Fitting a nanobody to a RAMA domain

An arginine on a strand of the RAMA domain-containing protein from Actinomadura meets two loops of our starting nanobody at once. Nearby lie a methionine and an isoleucine, a small greasy patch among charged residues.

The target sequence is: MIGFGDDPNSVLRRLAGLNATVSPRVGNRVEDQPNEHKDGKLLPLIEAGRLRAGDMLIWRRPRKKETYRATVTERGCIRLEDGEVFTDPSPAAAKLAGQQTNGWDAWKFDGTKLNDLK

The starting nanobody is: QVQLVESGGGLVQAGGSLRLSCAASGSVSSDDAMGWYRQAPGKQRELVAAITSDKPFGYADSVKGRFTLSRDNAKNTVYLQMNSLKPEDTAVYYCNVMTEKQYWGQGTQVTVSS

Computed backbone of the complex, before any changes:
Amino acid sequence: MIGFGDDPNSVLRRLAGLNATVSPRVGNRVEDQPNEHKDGKLLPLIEAGRLRAGDMLIWRRPRKKETYRATVTERGCIRLEDGEVFTDPSPAAAKLAGQQTNGWDAWKFDGTKLNDLK
Amino acid sequence: QVQLVESGGGLVQAGGSLRLSCAASGSVSSDDAMGWYRQAPGKQRELVAAITSDKPFGYADSVKGRFTLSRDNAKNTVYLQMNSLKPEDTAVYYCNVMTEKQYWGQGTQVTVSS
Repeated sequence: MIGFGDDPNSVLRRLAGLNATVSPRVGNRVEDQPNEHKDGKLLPLIEAGRLRAGDMLIWRRPRKKETYRATVTERGCIRLEDGEVFTDPSPAAAKLAGQQTNGWDAWKFDGTKLNDLK
Repeated sequence: QVQLVESGGGLVQAGGSLRLSCAASGSVSSDDAMGWYRQAPGKQRELVAAITSDKPFGYADSVKGRFTLSRDNAKNTVYLQMNSLKPEDTAVYYCNVMTEKQYWGQGTQVTVSS
């Protein structure tokens, strides 16, 4: 058996986003985020009490009229709005911008750059 | 500059449902994210779910399929429908609004008895 049916919320979101579902029924799918279990680059900030799991990071790009959001995971990774998890803020930002991007300067928590929380 | 009024908490039996609401006033636009966090005794605060104008995201794994977050943009009000409640959902639930800064409600207690 190569998969399972999606729950109603997952199916609705995929249809609304025109998302093509990869449906191998025995493997990992959009729900499996193995990076979430890895130690992320933000973990030292959590351990220092400067971030918490679940904190929301915002990156405003006024010239592009774009705002990106992400959350901090329990192990200090970054989860994007589409659910993808990155261990490092920079590749997360680079995916969104489509180019190399210093995520430590791009992402802010409560108005403060990640780089300034170090 | 932003005020949050939370309601809808209370005591409910396991398997039951509750609906939380949070109305934001002040300098809030429909493009600002709103959401719910929760904190159980002795635990760290965790994100339950967040929503931009009409796109929820960030559902905690433990609540997926049971909780639904929605938003009335005309009222800047978010609703958290909590179904199939479990004792581990017991926590203080905090509304949150993210403009350039984060704003927090005072919290509403949800208690799920077995």

Every structure and binding outcome here is computed, not measured. Each variant makes replacements in the parent, the best binder so far. Numbering runs sequentially along each chain, not by an antibody scheme, and CDR1, CDR2 and CDR3 are the binder's three variable loops.

Q: Thr99 in CDR3 only grazes target Ile58 and Arg60. Would p.Thr99Gln outcompete the parent?

A: Yes, by a wide predicted margin, and it becomes the parent. The binder shifts, Gln99 just brushes target Ile58, and binder Met98 stops resting on that residue. These contacts do not explain the gain.

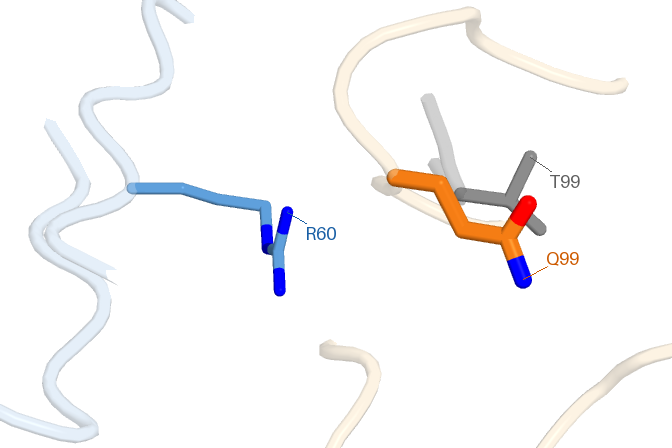
The p.Thr99Gln replacement near target Arg60, with the old side chain gray, the new one orange and the target's residues blue. Each close-up shows one of several predicted models, with close polar atoms joined by dashes; the text counts only contacts that most of the models share.

Q: Phe57 in CDR2 lies against target Met56, Arg69 and Glu81, and Met98 in CDR3 also meets Met56. What is the binding outcome of p.Phe57Trp + p.Met98Ala?

A: Predicted binding improves, and both replacements are kept. Trp57 retains the old contacts, reaches target Thr71 and hydrogen-bonds to Glu81, while Ala98 still touches Met56. Binder Thr52 gains hydrogen bonds to target Arg69 and Glu81. Tryptophan's broader ring and NH donor plausibly suit this partly polar surface, though either replacement could be responsible.

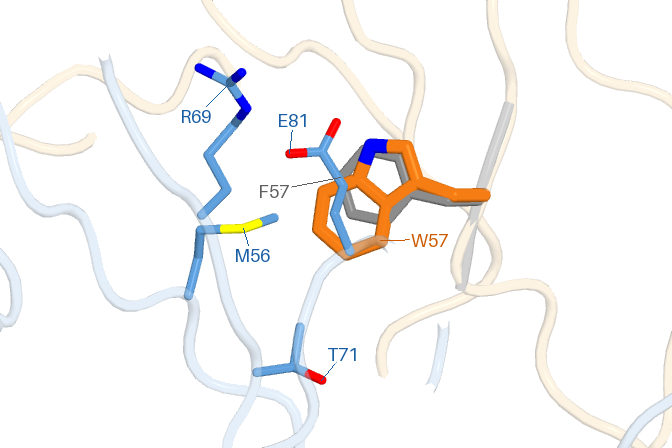
The p.Phe57Trp replacement among target Met56, Arg69, Thr71 and Glu81, with the old binder laid onto the new pose.

Q: Ala33 in CDR1 rests on target Arg69. Would p.Ala33Gly strengthen the binder's grip?

A: No, the modelled grip weakens. Gly33 hardly reaches Arg69, and binder Thr52 loses its hydrogen bond to that arginine. Removing the methyl group probably costs packing and loosens the loop.

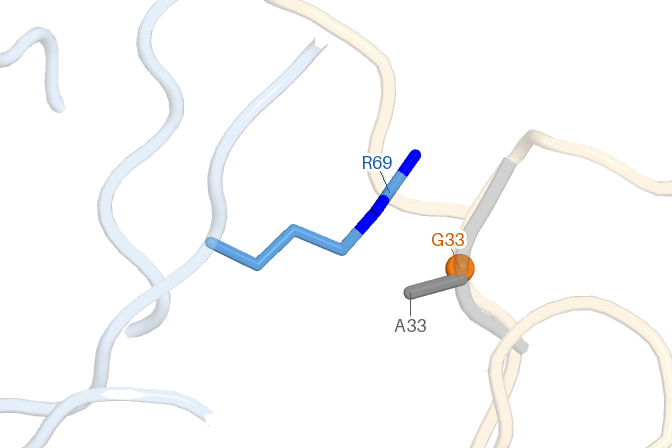
The p.Ala33Gly replacement beside target Arg69.

Q: Glu100 in CDR3 lies against target Arg60, forms a salt bridge with Lys108 and makes backbone-to-backbone hydrogen bonds with Asp110 and Gly111. Would p.Glu100Tyr leave binding unaffected?

A: No, binding is predicted to drop. Tyr100 keeps only the bond to target Gly111. A neutral ring is likely a poor substitute for a carboxylate beside two positive side chains.

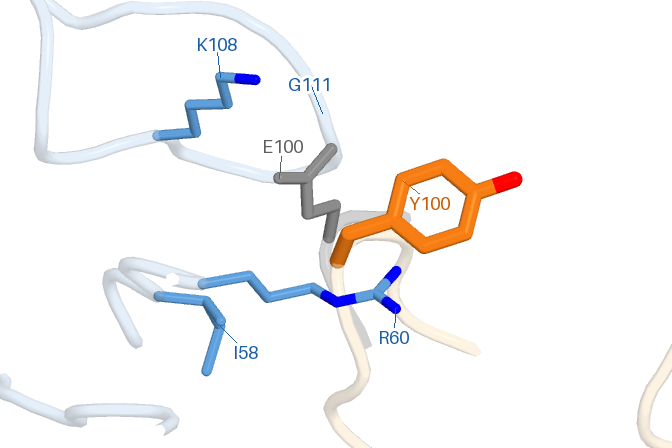
The p.Glu100Tyr replacement with target Ile58, Arg60, Lys108 and Gly111.

Q: Lys101 in CDR3 leans on target Asp110. If the parent acquires p.Lys101Asn, which way does binding move?

A: Probably nowhere: the prediction stays flat, and the parent stands. Asn101 skims target Asp110 and Gly111, while binder Tyr37 and Ala98 gain packing against target Gly54 and Ile58, respectively. The lysine's charge appears dispensable.

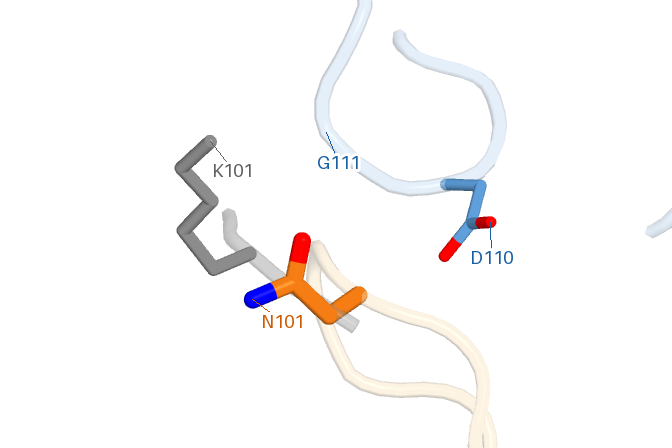
The p.Lys101Asn replacement near target Asp110 and Gly111.

Q: Binder Trp57 covers target Met56, Arg69, Thr71 and Glu81, and binder Ala98 touches Met56. Would p.Trp57Tyr + p.Ala98Ile outcompete the parent?

A: No, it is predicted to lose heavily. Ile98 still meets target Met56, but Tyr57 covers only Met56 and Glu81, without the hydrogen bond. Binder Thr52 loses both its hydrogen bonds too. The smaller ring may be the problem, but the branched isoleucine could contribute.

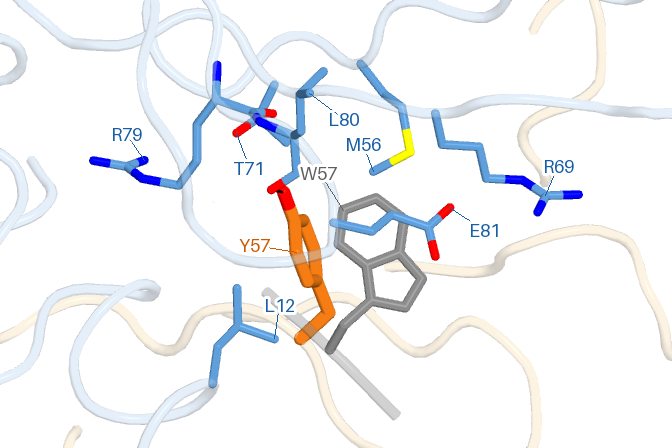
The p.Trp57Tyr replacement amid target residues including Met56, Arg69, Thr71 and Glu81.

Q: Ala50 in CDR2 scarcely reaches target Met56, against which binder Ala98 sits. How does p.Ala50Phe + p.Ala98Met fare?

A: Predicted binding is severely impaired. Both larger side chains contact target Met56, but binder Thr52 loses its two hydrogen bonds and binder Gln102 loses one to the Met56 backbone. The added bulk may push the binder out of register.

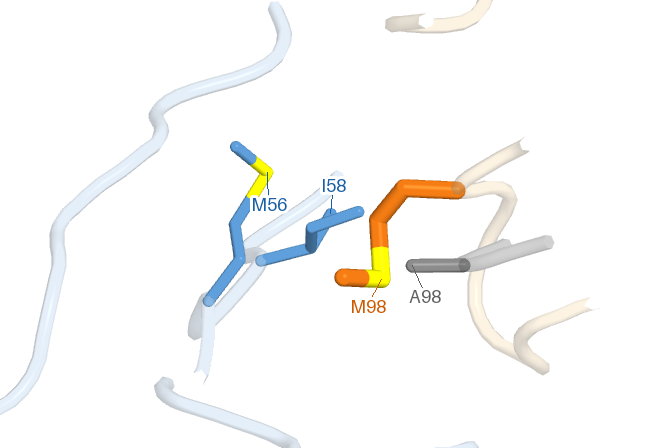
The p.Ala98Met replacement beside target Met56 and Ile58.

Q: Binder Lys101 rests against target Asp110. Would p.Lys101Arg tighten the grip?

A: No, computed binding stays roughly where it was, so lysine remains. Arg101 makes only glancing contact with target Asp110 and Gly111. Keeping the charge does about as well as removing it, suggesting a tolerant position.

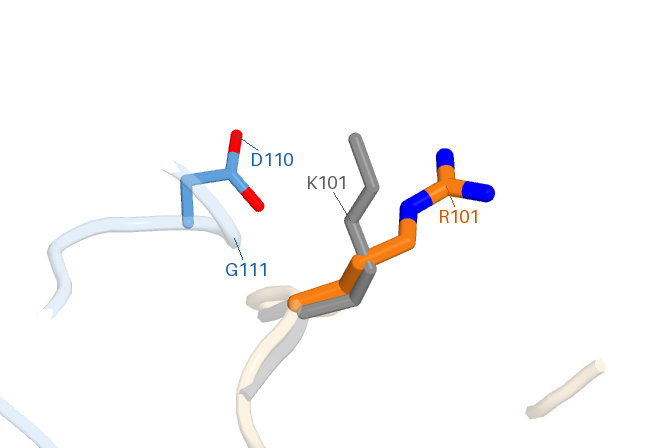
The p.Lys101Arg replacement near target Asp110 and Gly111.

Q: In CDR1, Asp31 hydrogen-bonds through its backbone to target Arg69, which Ala33 also touches. Is it true that p.Asp31Ser + p.Ala33Gln leaves binding unaffected?

A: No, predicted binding falls. Ser31 keeps the backbone bond, and Gln33 reaches target Met56 as well as Arg69. However, binder Thr52 and Trp57 lose their hydrogen bonds to the target, so a change in CDR1 seems to unsettle CDR2.

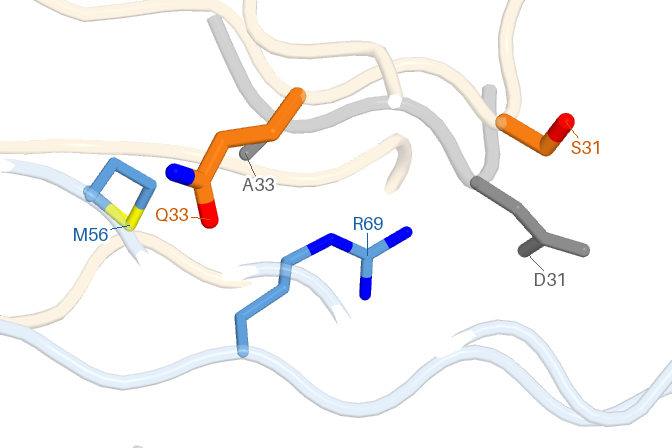
The p.Asp31Ser + p.Ala33Gln replacements with target Met56 and Arg69.

Q: Binder Lys101 still contacts target Asp110. Which direction would binding take with the aromatic replacement p.Lys101Tyr?

A: It is expected to stay level, and the parent is retained. Tyr101 lies against target Asp110 and Gly111, while binder Glu100 loses its packing on target Arg60 and its backbone bond to Asp110. Gains and losses may cancel.

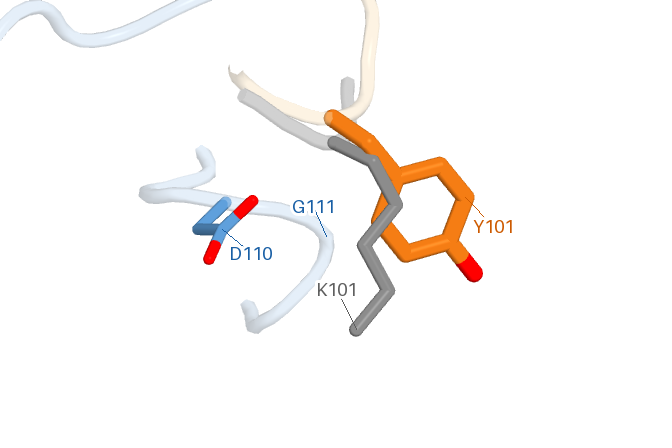
The p.Lys101Tyr replacement near target Asp110 and Gly111.

Q: Binder Gln99 brushes target Ile58, and binder Glu100 pairs with target Lys108. Would p.Gln99Tyr + p.Glu100Tyr outcompete the parent?

A: No, it falls far behind in the prediction. Tyr99 only grazes target Ile58 and Arg60, and Tyr100 again keeps just the Gly111 bond. The setback exceeds that of p.Glu100Tyr alone, suggesting that the second ring adds a cost.

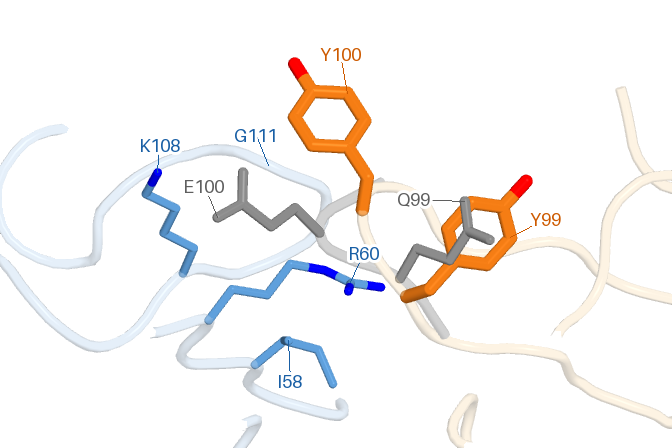
The p.Gln99Tyr + p.Glu100Tyr replacements with target Ile58, Arg60, Lys108 and Gly111.

Q: In CDR3, Gln99 skims target Ile58, while Gln102 hydrogen-bonds to the backbone of target Met56 and, through its own backbone, to Asp110. What is the outcome of p.Gln99Ile + p.Gln102Arg?

A: Modelled binding is greatly impaired. Ile99 makes little contact. Arg102 gains a salt bridge with target Asp55 and touches Phe109, but gives up the Met56 bond. Binder Ala98 also leaves Met56, and binder Glu100 loses its bond to target Asp110. The new charge pair apparently cannot repay these losses.

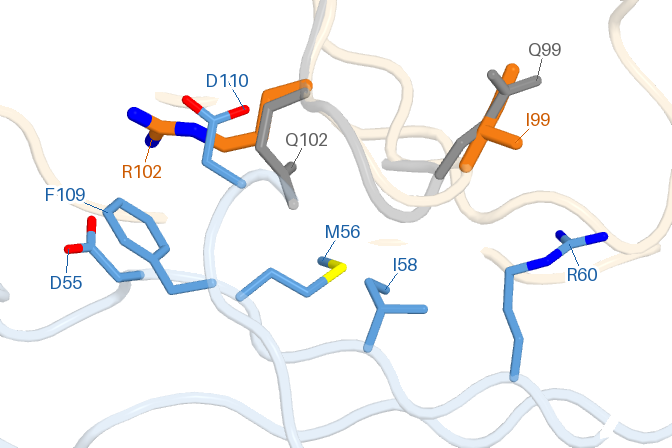
The p.Gln99Ile + p.Gln102Arg replacements with target Asp55, Met56, Ile58, Arg60, Phe109 and Asp110.

Q: Binder Asp31 has its backbone bond to target Arg69, and binder Gln99 lightly touches target Ile58. Would p.Asp31Arg + p.Gln99Asp strengthen the grip?

A: No, the predicted grip is weaker. Arg31 keeps the bond, and Asp99 grazes target Ile58 and Arg60 without forming a salt bridge. Binder Thr52 loses its bond to Arg69, and binder Glu100 its packing on target Lys108. Positive charge near Arg69 may be unfavorable, though this pair does not isolate that effect.

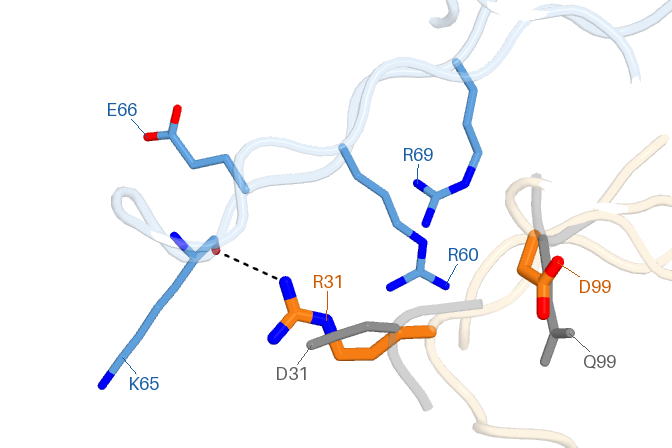
The p.Asp31Arg + p.Gln99Asp replacements with target Arg60, Lys65, Glu66 and Arg69.

Q: Binder Asp31 holds target Arg69 through its backbone. Would p.Asp31Pro leave binding unaffected?

A: No, computed binding drops sharply. Pro31 has no lasting target contact, and neighboring Asp32 now makes a backbone bond to Arg69. Binder Thr52 and Trp57 lose their hydrogen bonds. Proline lacks a backbone NH and restricts the chain, so it probably reshapes CDR1.

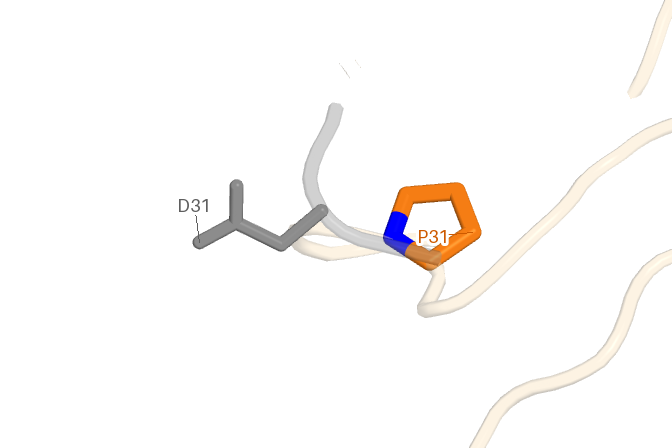
The p.Asp31Pro replacement, with the old binder laid onto the new pose and no target residue near enough to draw.

Q: Binder Ala33 sits on target Arg69, while Gly58 in CDR2 has no consistent partner. Where would p.Ala33Val + p.Gly58Tyr move binding?

A: Upward, the prediction says, and this variant becomes the parent. Val33 touches target Met56 and Arg69, Tyr58 reaches target Arg79, and binder framework Leu47 settles on target Gly54. Broader packing plausibly helps, though neither replacement can claim sole credit. Binder Thr52 loses its hydrogen bond to Arg69 here too, so that bond seems inessential.

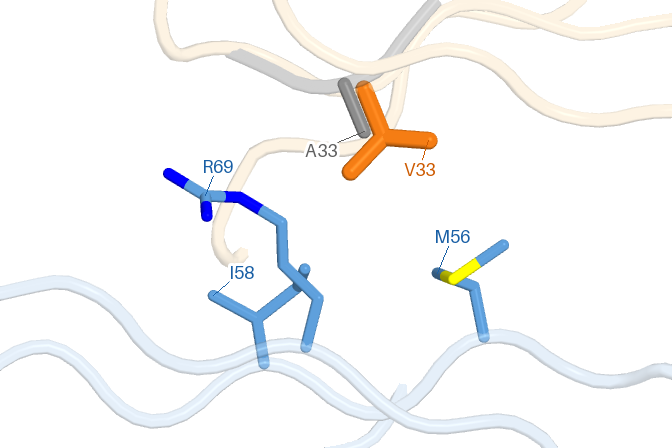
The p.Ala33Val replacement with target Met56, Ile58 and Arg69.

Q: In CDR3, Ala98 contacts target Met56 and Gln99 brushes target Ile58. Would p.Ala98Trp + p.Gln99Tyr outcompete the new parent?

A: No, it is predicted to lose badly. No reliable bound arrangement emerges, so there are no contacts to interpret. Crowding by two large rings is one possibility.

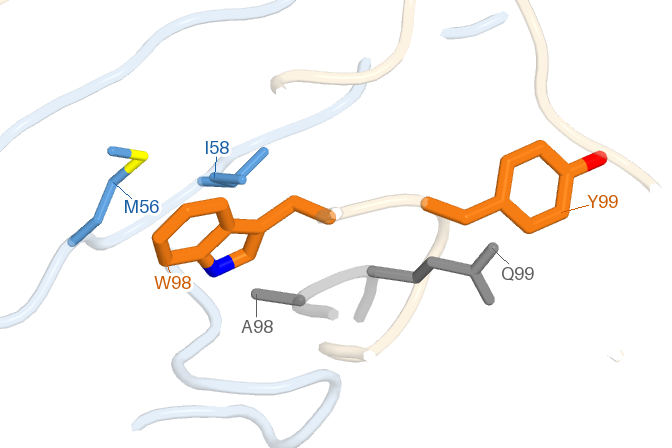
The p.Ala98Trp + p.Gln99Tyr replacements with target Met56 and Ile58.

Q: Binder Asp31 bonds to target Arg69, and binder Trp57 spans target Met56, Arg69, Thr71 and Glu81. What becomes of binding with p.Asp31Gln + p.Trp57Tyr?

A: It is strongly impaired in the prediction, and the binder's placement is too uncertain to read. Both variants carrying Tyr57 fare very poorly, hinting at a preference for tryptophan, although each includes another replacement.

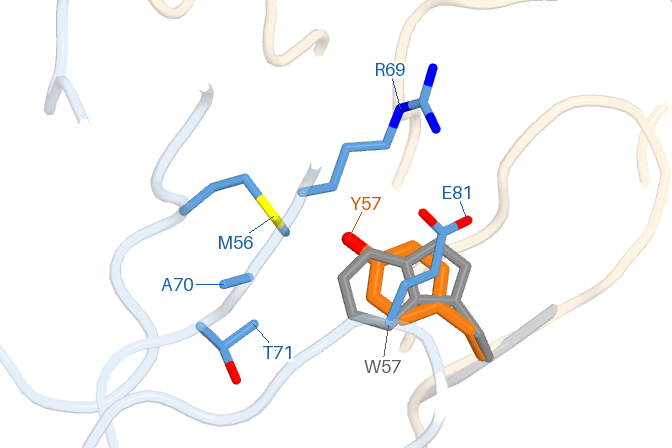
The p.Trp57Tyr replacement, laid onto the parent's pose, with target Met56, Arg69, Ala70, Thr71 and Glu81.

Q: Binder Asp31 and Thr52 both contact target Arg69, and Thr52, in CDR2, hydrogen-bonds to target Glu81. Would p.Asp31Asn + p.Thr52Gln firm up the grip?

A: No, the modelled grip is far weaker, with no dependable structure for the complex. Glutamine may be too long to stand in for threonine's hydroxyl, but that is a guess.

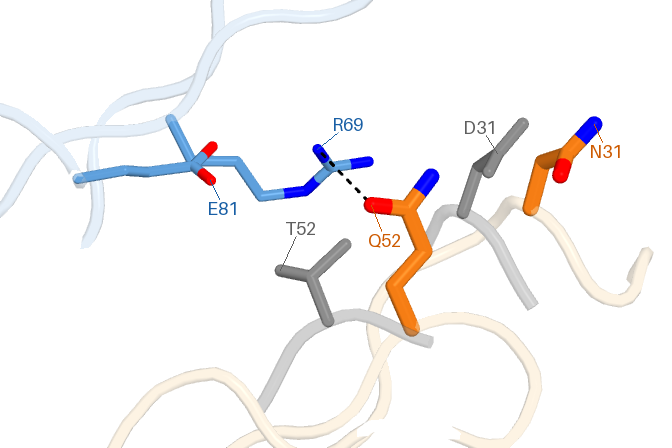
The p.Asp31Asn + p.Thr52Gln replacements with target Arg69 and Glu81.

Q: Binder Gln99 grazes target Ile58, and binder Lys101 leans on target Asp110. Is it true that p.Gln99Ile + p.Lys101Arg leaves binding unaffected?

A: Yes, predicted binding is essentially unchanged, and the parent stays. Ile99 skims target Ile58 and Arg60, Arg101 skims Asp110 and Gly111, and binder Gln102 picks up target Phe109. Tolerance of Ile99 here points to Arg102 as the likelier liability in p.Gln99Ile + p.Gln102Arg, although the parents differ.

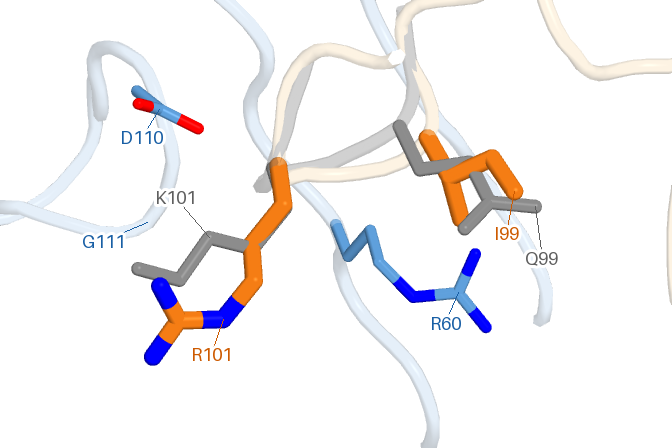
The p.Gln99Ile + p.Lys101Arg replacements near target Arg60, Asp110 and Gly111, with the old binder laid onto the new pose.

The best design overall carries p.Ala33Val + p.Phe57Trp + p.Gly58Tyr + p.Met98Ala + p.Thr99Gln. It is predicted to bind far better than the start, with a confidently modelled interface.

Its sequence is: QVQLVESGGGLVQAGGSLRLSCAASGSVSSDDVMGWYRQAPGKQRELVAAITSDKPWYYADSVKGRFTLSRDNAKNTVYLQMNSLKPEDTAVYYCNVAQEKQYWGQGTQVTVSS

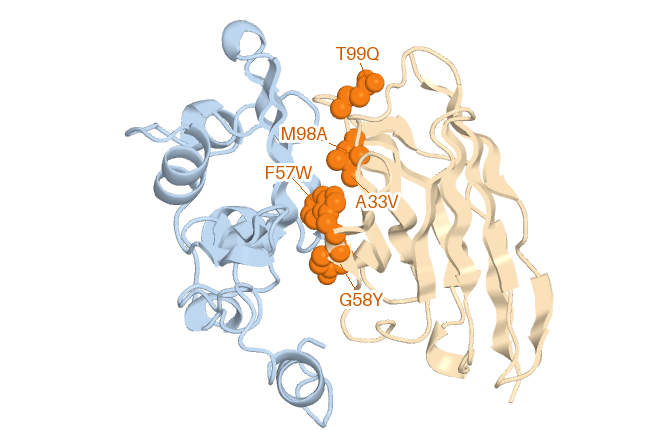
The final complex, with the target pale blue, the binder pale orange and side chains that differ from the start as orange spheres.

What does this target want? The predictions favor close packing over its Met56 and Arg69, with hydrogen bonds to its Glu81. The binder supplies these through a broad, hydrogen-donating Trp57, a short polar Thr52 and compact hydrophobic Val33 and Ala98, while the backbone of Asp31 holds the arginine. Aromatic Tyr58 extends the interface to target Arg79. Several of these preferences rest on paired replacements. In the framework, Tyr37 bonds to the backbone of target Gly54 and Arg45 pairs with target Asp55, though neither is varied.

In CDR3, the predictions favor acidic Glu100 beside target Arg60 and Lys108, and probably Gln102 for its bond to the target backbone. Glutamine does far better than threonine at binder position 99 for reasons the contacts leave open, while position 101 accepts varied side chains. The binder changes to avoid are proline at 31, glycine at 33, tyrosine in place of Glu100 and, less certainly, tyrosine at 57 or 99 and added bulk at 50, 52 or 98.